Student: What surface does this nanobody cover on its target, a DUF1488 domain-containing protein from Hyphomicrobium? Both chains are numbered sequentially, with no antibody numbering scheme.

Target: MLRKLLNRPARCKGADDPAQPLLPTTEAAEIDGLAVRWIMTDGKKNIVCWARAAALEKLEANPDLEKASYLEAFQRHRQKFEAAAATIHKRGLLDGNAIVVRKENV

Starting nanobody: QVKLEESGGGLVQAGGSLRLSCAASGSTGIIKWMGWFRQAPGKEREFVADINARRGSTYYADSVKGRFTIYRDNYKNTVYLQMNSLKPEDTAVYYCNASRPSTDDEYWGQGTQVTVSS

Predicted starting complex, target first:
Amino acid sequence: MLRKLLNRPARCKGADDPAQPLLPTTEAAEIDGLAVRWIMTDGKKNIVCWARAAALEKLEANPDLEKASYLEAFQRHRQKFEAAAATIHKRGLLDGNAIVVRKENV
Amino acid sequence: QVKLEESGGGLVQAGGSLRLSCAASGSTGIIKWMGWFRQAPGKEREFVADINARRGSTYYADSVKGRFTIYRDNYKNTVYLQMNSLKPEDTAVYYCNASRPSTDDEYWGQGTQVTVSS
Repeated sequence: MLRKLLNRPARCKGADDPAQPLLPTTEAAEIDGLAVRWIMTDGKKNIVCWARAAALEKLEANPDLEKASYLEAFQRHRQKFEAAAATIHKRGLLDGNAIVVRKENV
Repeated sequence: QVKLEESGGGLVQAGGSLRLSCAASGSTGIIKWMGWFRQAPGKEREFVADINARRGSTYYADSVKGRFTIYRDNYKNTVYLQMNSLKPEDTAVYYCNASRPSTDDEYWGQGTQVTVSS
């Protein structure tokens, strides 16, 4: 039973296996180069997400955003980043096993 | 485009010091951050330090704070990484990185080996 829920193939319309939503976690986000890395979940596994610096600068309307401020900027806009990540996930547009939220996604 | 050339790597005893250099050439006016990443064998590349090209503000990984200092030479488009109190875990290939976040552009050097013997 759990195997079917976890590893379900694409399903026909009207199936009782809804798309796995991407949900926030309480894990701390961290700065990693030109991005903030954070973790979301589909209820079974962790999905690594990246908020690219260009997206942070756009949402802050600040092209001179300091790297030391990336984490605060991410936290101010976290809901938007999580919504963008959920959209990318729903559309199946992962980059490998990760979700990358870029300037054009926000 | 931007080209980056690292130098200054080598073999050093634990507790010693080393200074890496990265010279930038080409369209260097577009660079917002210059800095360093490193990659040890079998590990993912990790951020070390960078410096804002305009303001001179710096940002360091926790693992190197207090031991490494990044600074720039205003006249040469060159960034330096002074590495003090080196440890065997600092052994890695060190890559210079230049970036313009607003366009999501990154430029990388060829890497320079740093080996810290115990």

Tutor: It covers a patch of loops, strands and helices. The target's G33 and L34 offer a nonpolar spot, while its R52, D64, E66, K67 and K103 carry charges. All structures here, and all judgments of whether a mutation helps or hurts binding, are computed rather than measured.

Student: The first round is W33L+S102T. The binder's W33 in CDR1 rests against the target's E66 and K67, and S102 in CDR3 makes a backbone hydrogen bond to the target's K103. What happens?

Tutor: Predicted binding is weaker than for the start, with no reliable pose. Leucine may cover too little of what the indole covered, but the two mutations cannot be judged separately here.

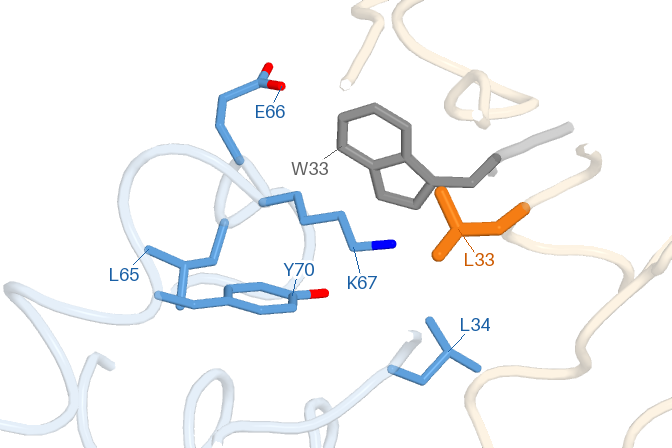
W33L near the target's L34, L65, E66, K67 and Y70, with the old side chain gray, the new one orange and target residues blue. Throughout, dashed lines are the polar contacts of just the one model drawn; the description keeps to bonds found in a majority of the models.

Student: What about D50Y? This CDR2 aspartate lies against the target's K67 and forms a salt bridge with it.

Tutor: It is predicted to destabilize the complex, and the variant's placement is uncertain. Tyrosine probably costs the charge pairing while adding awkward bulk.

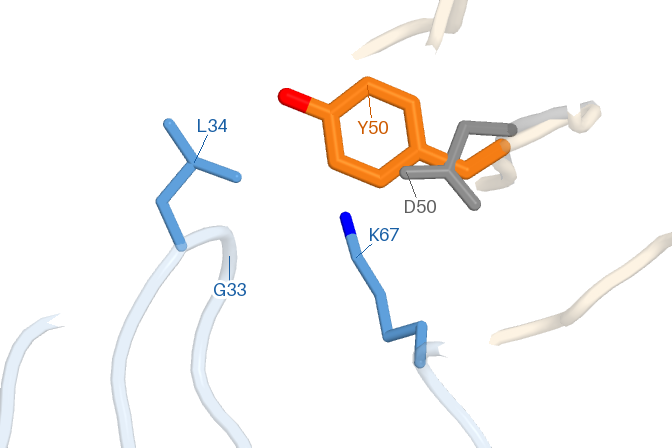
D50Y laid onto the earlier pose, with the target's G33, L34 and K67.

Student: S99 in CDR3 touches the target's L34. How does S99I fare?

Tutor: Predicted binding weakens, and no dependable pose emerges. A greasy side chain beside leucine sounds suitable, but isoleucine's branched shape may fit poorly.

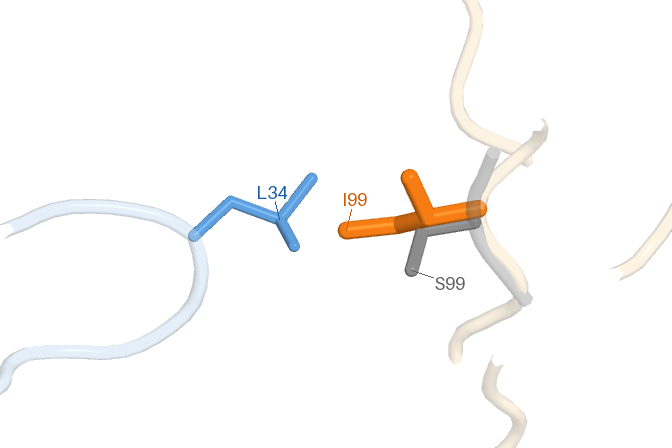
S99I laid onto the earlier pose, beside the target's L34.

Student: Next is Y59D+D104F. Y59 in CDR2 contacts the target's I31, K67 and A68, and D104 in CDR3 pairs with the target's R52.

Tutor: The pair is predicted to destabilize the complex, leaving its geometry unclear. It removes both an aromatic surface and a salt bridge, and either loss could be responsible.

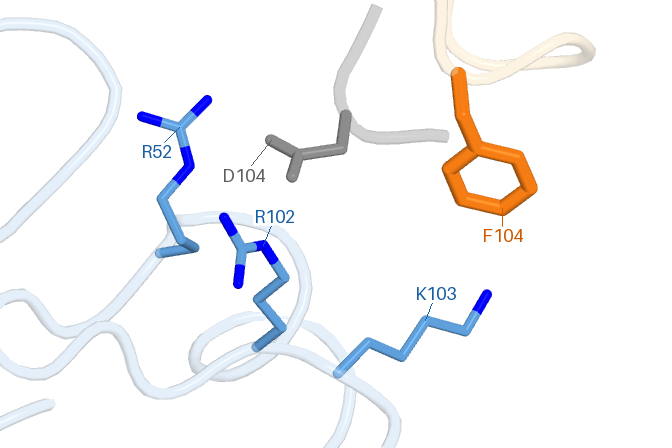
D104F laid onto the earlier pose, with the target's R52, R102 and K103.

Student: And R54L+Y59I? That replaces the same tyrosine along with a CDR2 arginine bridging to the target's D64.

Tutor: Again predicted binding is weaker, without a trustworthy pose. Leucine cannot pair with aspartate, and isoleucine lacks the flat ring, though blame cannot be divided. The start remains the running best.

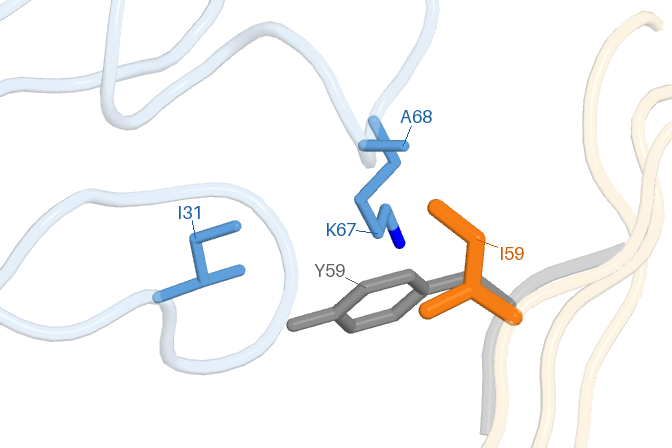
Y59I laid onto the earlier pose, with the target's I31, K67 and A68.

Student: What does S102E do, at the serine whose backbone bonds to the target's K103?

Tutor: It is predicted to stabilize the complex and becomes the running best. The backbone bond stays, and the binder's framework F47 gains contact with the target's G33. Yet the binder's K32 loses its salt bridge to the target's D64, and the new glutamate sits near the target's like-charged E57. The contacts do not readily explain the gain.

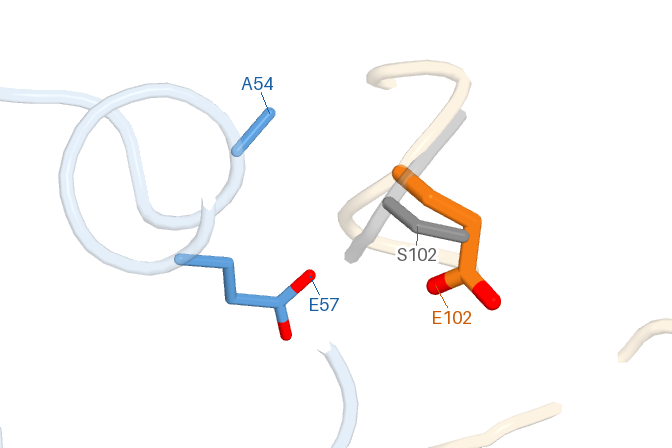
S102E with the target's A54 and E57.

Student: On that background comes S99F, replacing the serine against the target's L34.

Tutor: Predicted binding is much weaker, and the pose is unresolved. The ring may be hard to accommodate among the binder's present neighbouring residues.

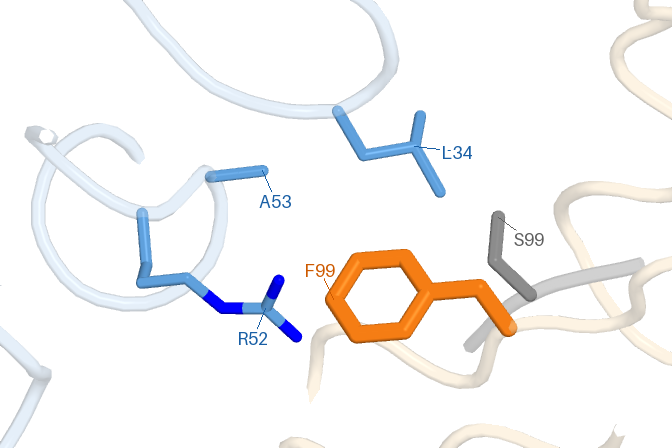
S99F with the target's L34, R52 and A53.

Student: E106 in CDR3 now touches the target's L34 and forms a salt bridge with its R52. What about E106D?

Tutor: That is predicted to destabilize the complex, with no settled pose. Aspartate keeps the charge but is one methylene shorter, perhaps too short to serve both partners.

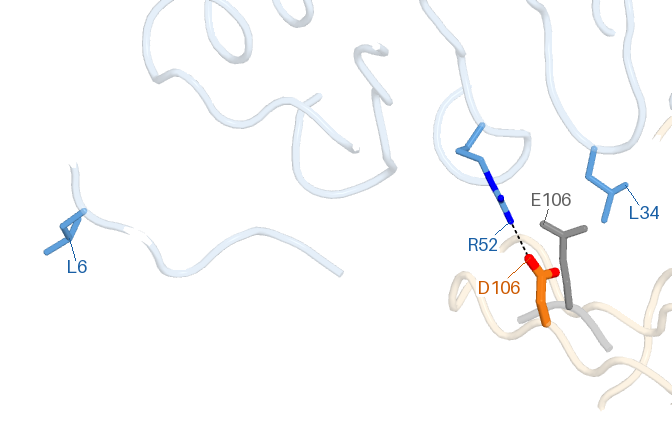
E106D with the target's L6, L34 and R52.

Student: S57 in CDR2 hydrogen bonds to the target's E66. How does S57N compare?

Tutor: Predicted binding falls sharply, and the binder cannot be placed with confidence. Asparagine can also donate hydrogen bonds, so its larger size may be the trouble.

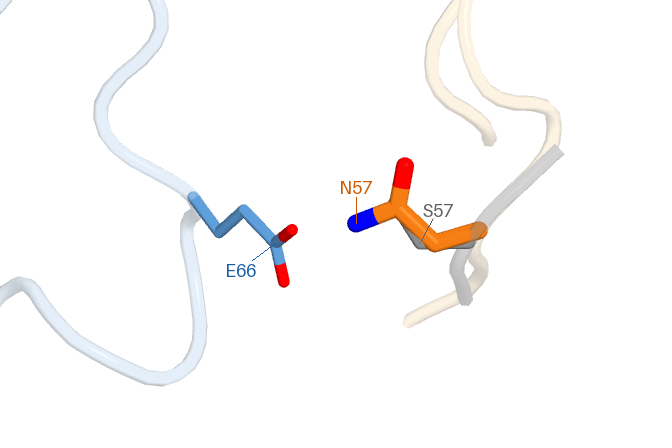
S57N beside the target's E66.

Student: Then I31L, at a binder CDR1 position with no consistent target contact?

Tutor: Weaker binding is predicted. Leucine makes no consistent contact either, so the interface offers no explanation, though an effect on loop shape is possible.

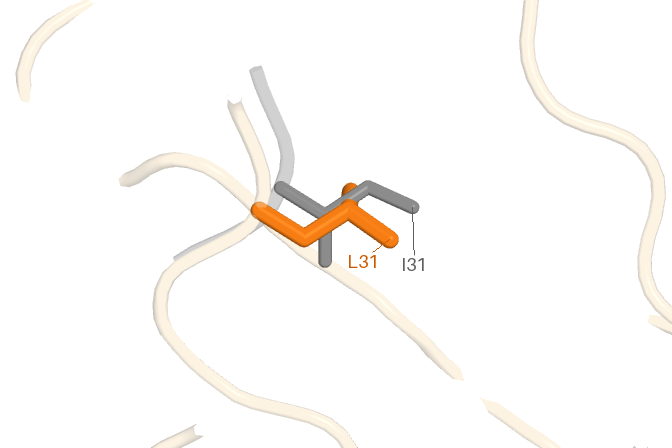
I31L, with no target residue close enough to be drawn.

Student: Now N97L+S99F, both in CDR3. N97 has no regular contact, and S99 still touches the target's L34.

Tutor: Together they are predicted to stabilize the complex, giving a new running best. L97 meets the target's L34, and F99 covers its L34 and A53. The binder's P101 shifts from L34 to the target's E57, and the binder's D104 gains contact with the target's A54. Since S99F alone fares so poorly on the same background, L97 seems to make the ring useful, perhaps by completing a hydrophobic cluster. N97L alone is untested.

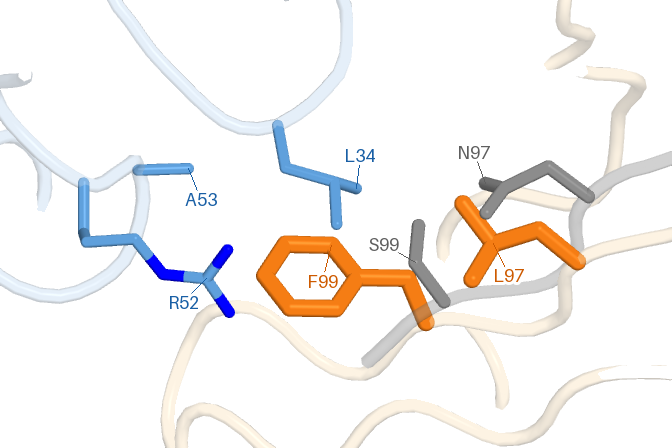
N97L+S99F with the target's L34, R52 and A53.

Student: The binder's W33 now hydrogen bonds to the target's Y70 besides lying on its E66 and K67. What does W33Y give?

Tutor: Predicted binding is weaker. Of those partners, tyrosine keeps only K67. The binder's F37 and F47 gain contacts around the target's D32, but its R55 loses a salt bridge to the target's D64, and its D104 leaves the target's A54. The smaller ring probably fills the site less well.

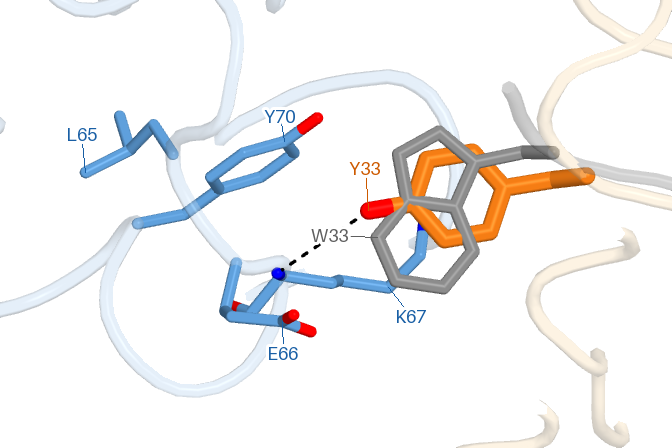
W33Y with the target's L65, E66, K67 and Y70.

Student: E106D returns on this newer background, where the glutamate still contacts the target's L34 and R52.

Tutor: It is predicted to destabilize the complex here too. Aspartate keeps the R52 salt bridge but loses L34, suggesting that length matters. The binder's W33 picks up L34, but its P101 leaves the target's E57, and its D104 comes near the target's like-charged E104.

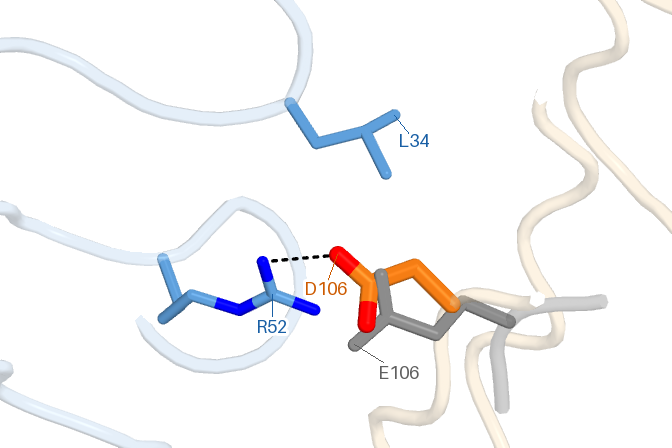
E106D with the target's L34 and R52.

Student: N52 in the binder's CDR2 hydrogen bonds to the target's E66. What happens with N52K?

Tutor: Far weaker binding is predicted. Lysine does form a salt bridge with E66, but the binder's R54 loses its bridge to the target's D64. The long, positive side chain may disturb an already arginine-rich loop.

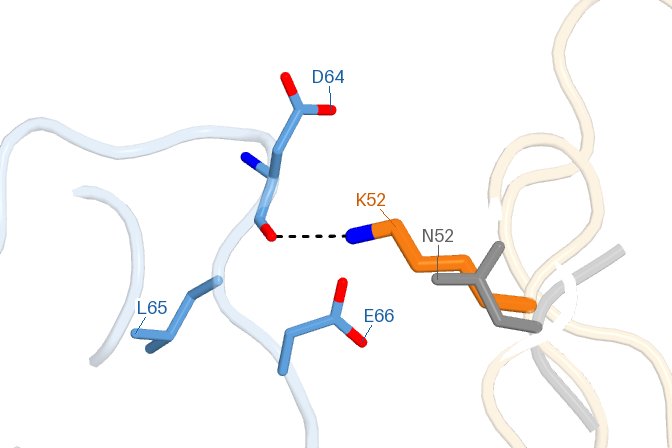
N52K with the target's D64, L65 and E66.

Student: And W33A, replacing the tryptophan that contacts the target's E66, K67 and Y70?

Tutor: It is predicted to destabilize the complex greatly, and no convincing pose remains. A methyl group presumably leaves a gap where the indole lay.

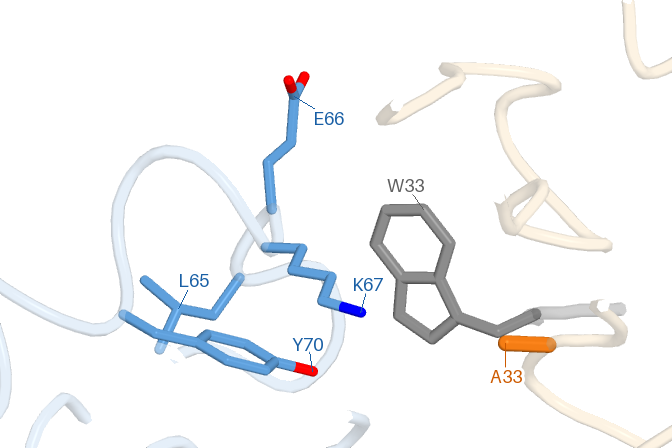
W33A with the target's L65, E66, K67 and Y70.

Student: What about E106L, at the glutamate shared between the target's L34 and R52?

Tutor: Predicted binding drops. Leucine keeps the L34 contact but cannot form the salt bridge, and the binder's D104 trades contact with the target's A54 for closer packing on R52. Taken with E106D, this suggests the position needs both reach and negative charge.

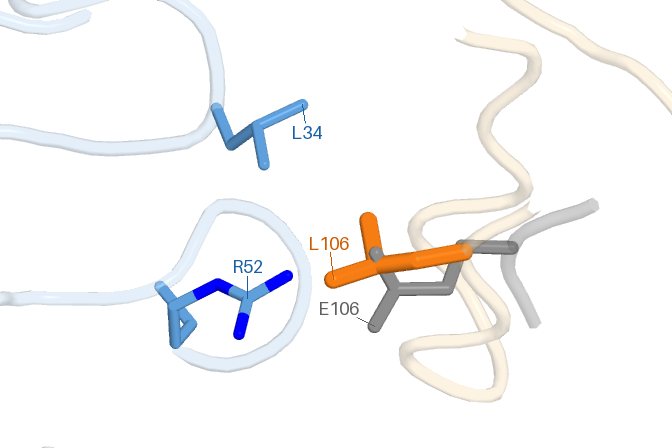
E106L with the target's L34 and R52.

Student: The binder's F99 lies against the target's L34 and A53. How does F99Y do?

Tutor: Predicted binding is stronger, and this becomes the running best. Tyrosine keeps both contacts. Its hydroxyl may suit the polar edge of the patch, but no new contact appears in this round to explain the gain.

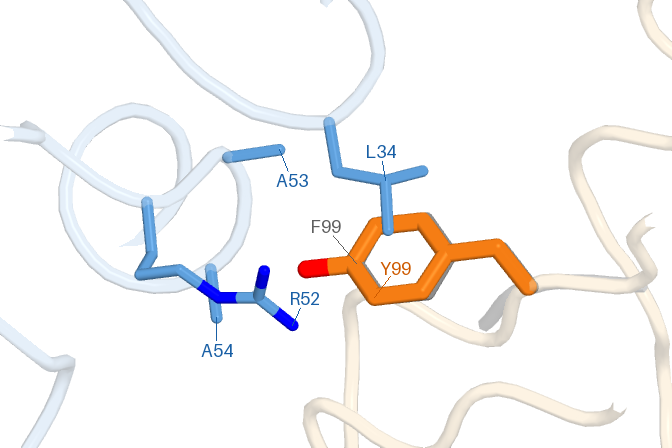
F99Y with the target's L34, R52, A53 and A54.

Student: Then S57A, at the serine that hydrogen bonds to the target's E66?

Tutor: It is predicted to stabilize the complex and is carried forward. Alanine only grazes E66, but the binder's Y59 now lies against that glutamate and hydrogen bonds to it. The binder's W33 gains the target's L34 while losing its bond to the target's Y70. Packing of the binder's F37 on the target's G33, and of its D50 on the target's K67, is also lost. A small residue may give Y59 room, which would fit the poor result with asparagine.

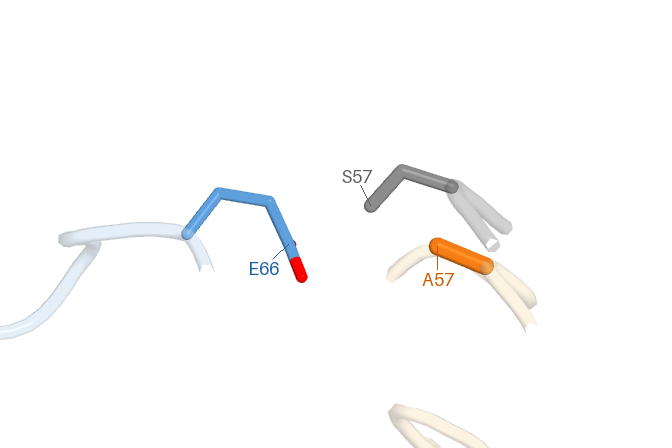
S57A beside the target's E66.

Student: With W33 now resting on the target's L34 and K67, what does W33A do?

Tutor: Predicted binding is again much weaker, with no reliable pose. The tryptophan's value probably lies in its broad surface, since it matters even without the Y70 bond.

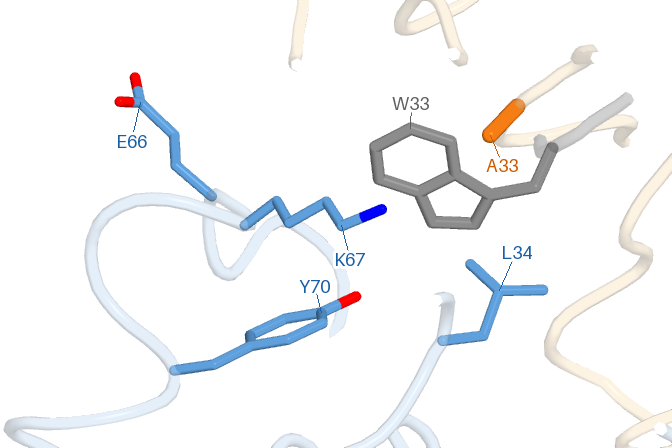
W33A with the target's L34, E66, K67 and Y70.

Student: Which design is best overall?

Tutor: The one carrying S57A+N97L+S99Y+S102E. Its predicted binding is far stronger than the start's, and its interface is modelled with confidence.

Final nanobody: QVKLEESGGGLVQAGGSLRLSCAASGSTGIIKWMGWFRQAPGKEREFVADINARRGATYYADSVKGRFTIYRDNYKNTVYLQMNSLKPEDTAVYYCLAYRPETDDEYWGQGTQVTVSS

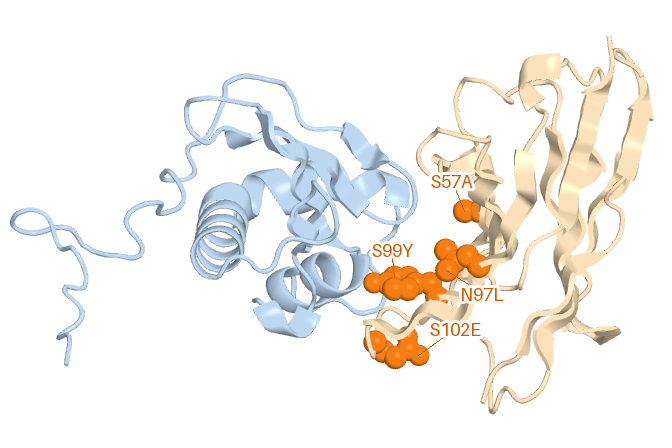
The whole final complex, with the target pale blue, the binder pale orange and side chains that differ from the start as orange spheres.

Student: So what does this target want from a binder?

Tutor: The predictions favor aromatic cover for the target's L34, with charged and polar partners around it. The binder's W33 spans the target's L34 and K67. Its Y99 also covers L34 and, in the final model, hydrogen bonds to the backbone of the target's A54. The ring at 99 is favored in company with L97, although that leucine shows no steady contact in the final model.

Acidic side chains suit the target's positive residues, with the binder's D50 pairing with K67, and its D104 and E106 with R52. Facing the target's acids, the binder's K32 pairs with E57 and its R54 with D64, while its N52 and Y59 hydrogen bond to E66. The predictions also favor a small alanine at binder position 57 and, for unclear reasons, glutamate at 102.

They argue against shrinking the binder's W33, shortening or neutralizing its E106, putting tyrosine at 50, lysine at 52 or asparagine at 57, and adding bulk at 99 while 97 is still asparagine.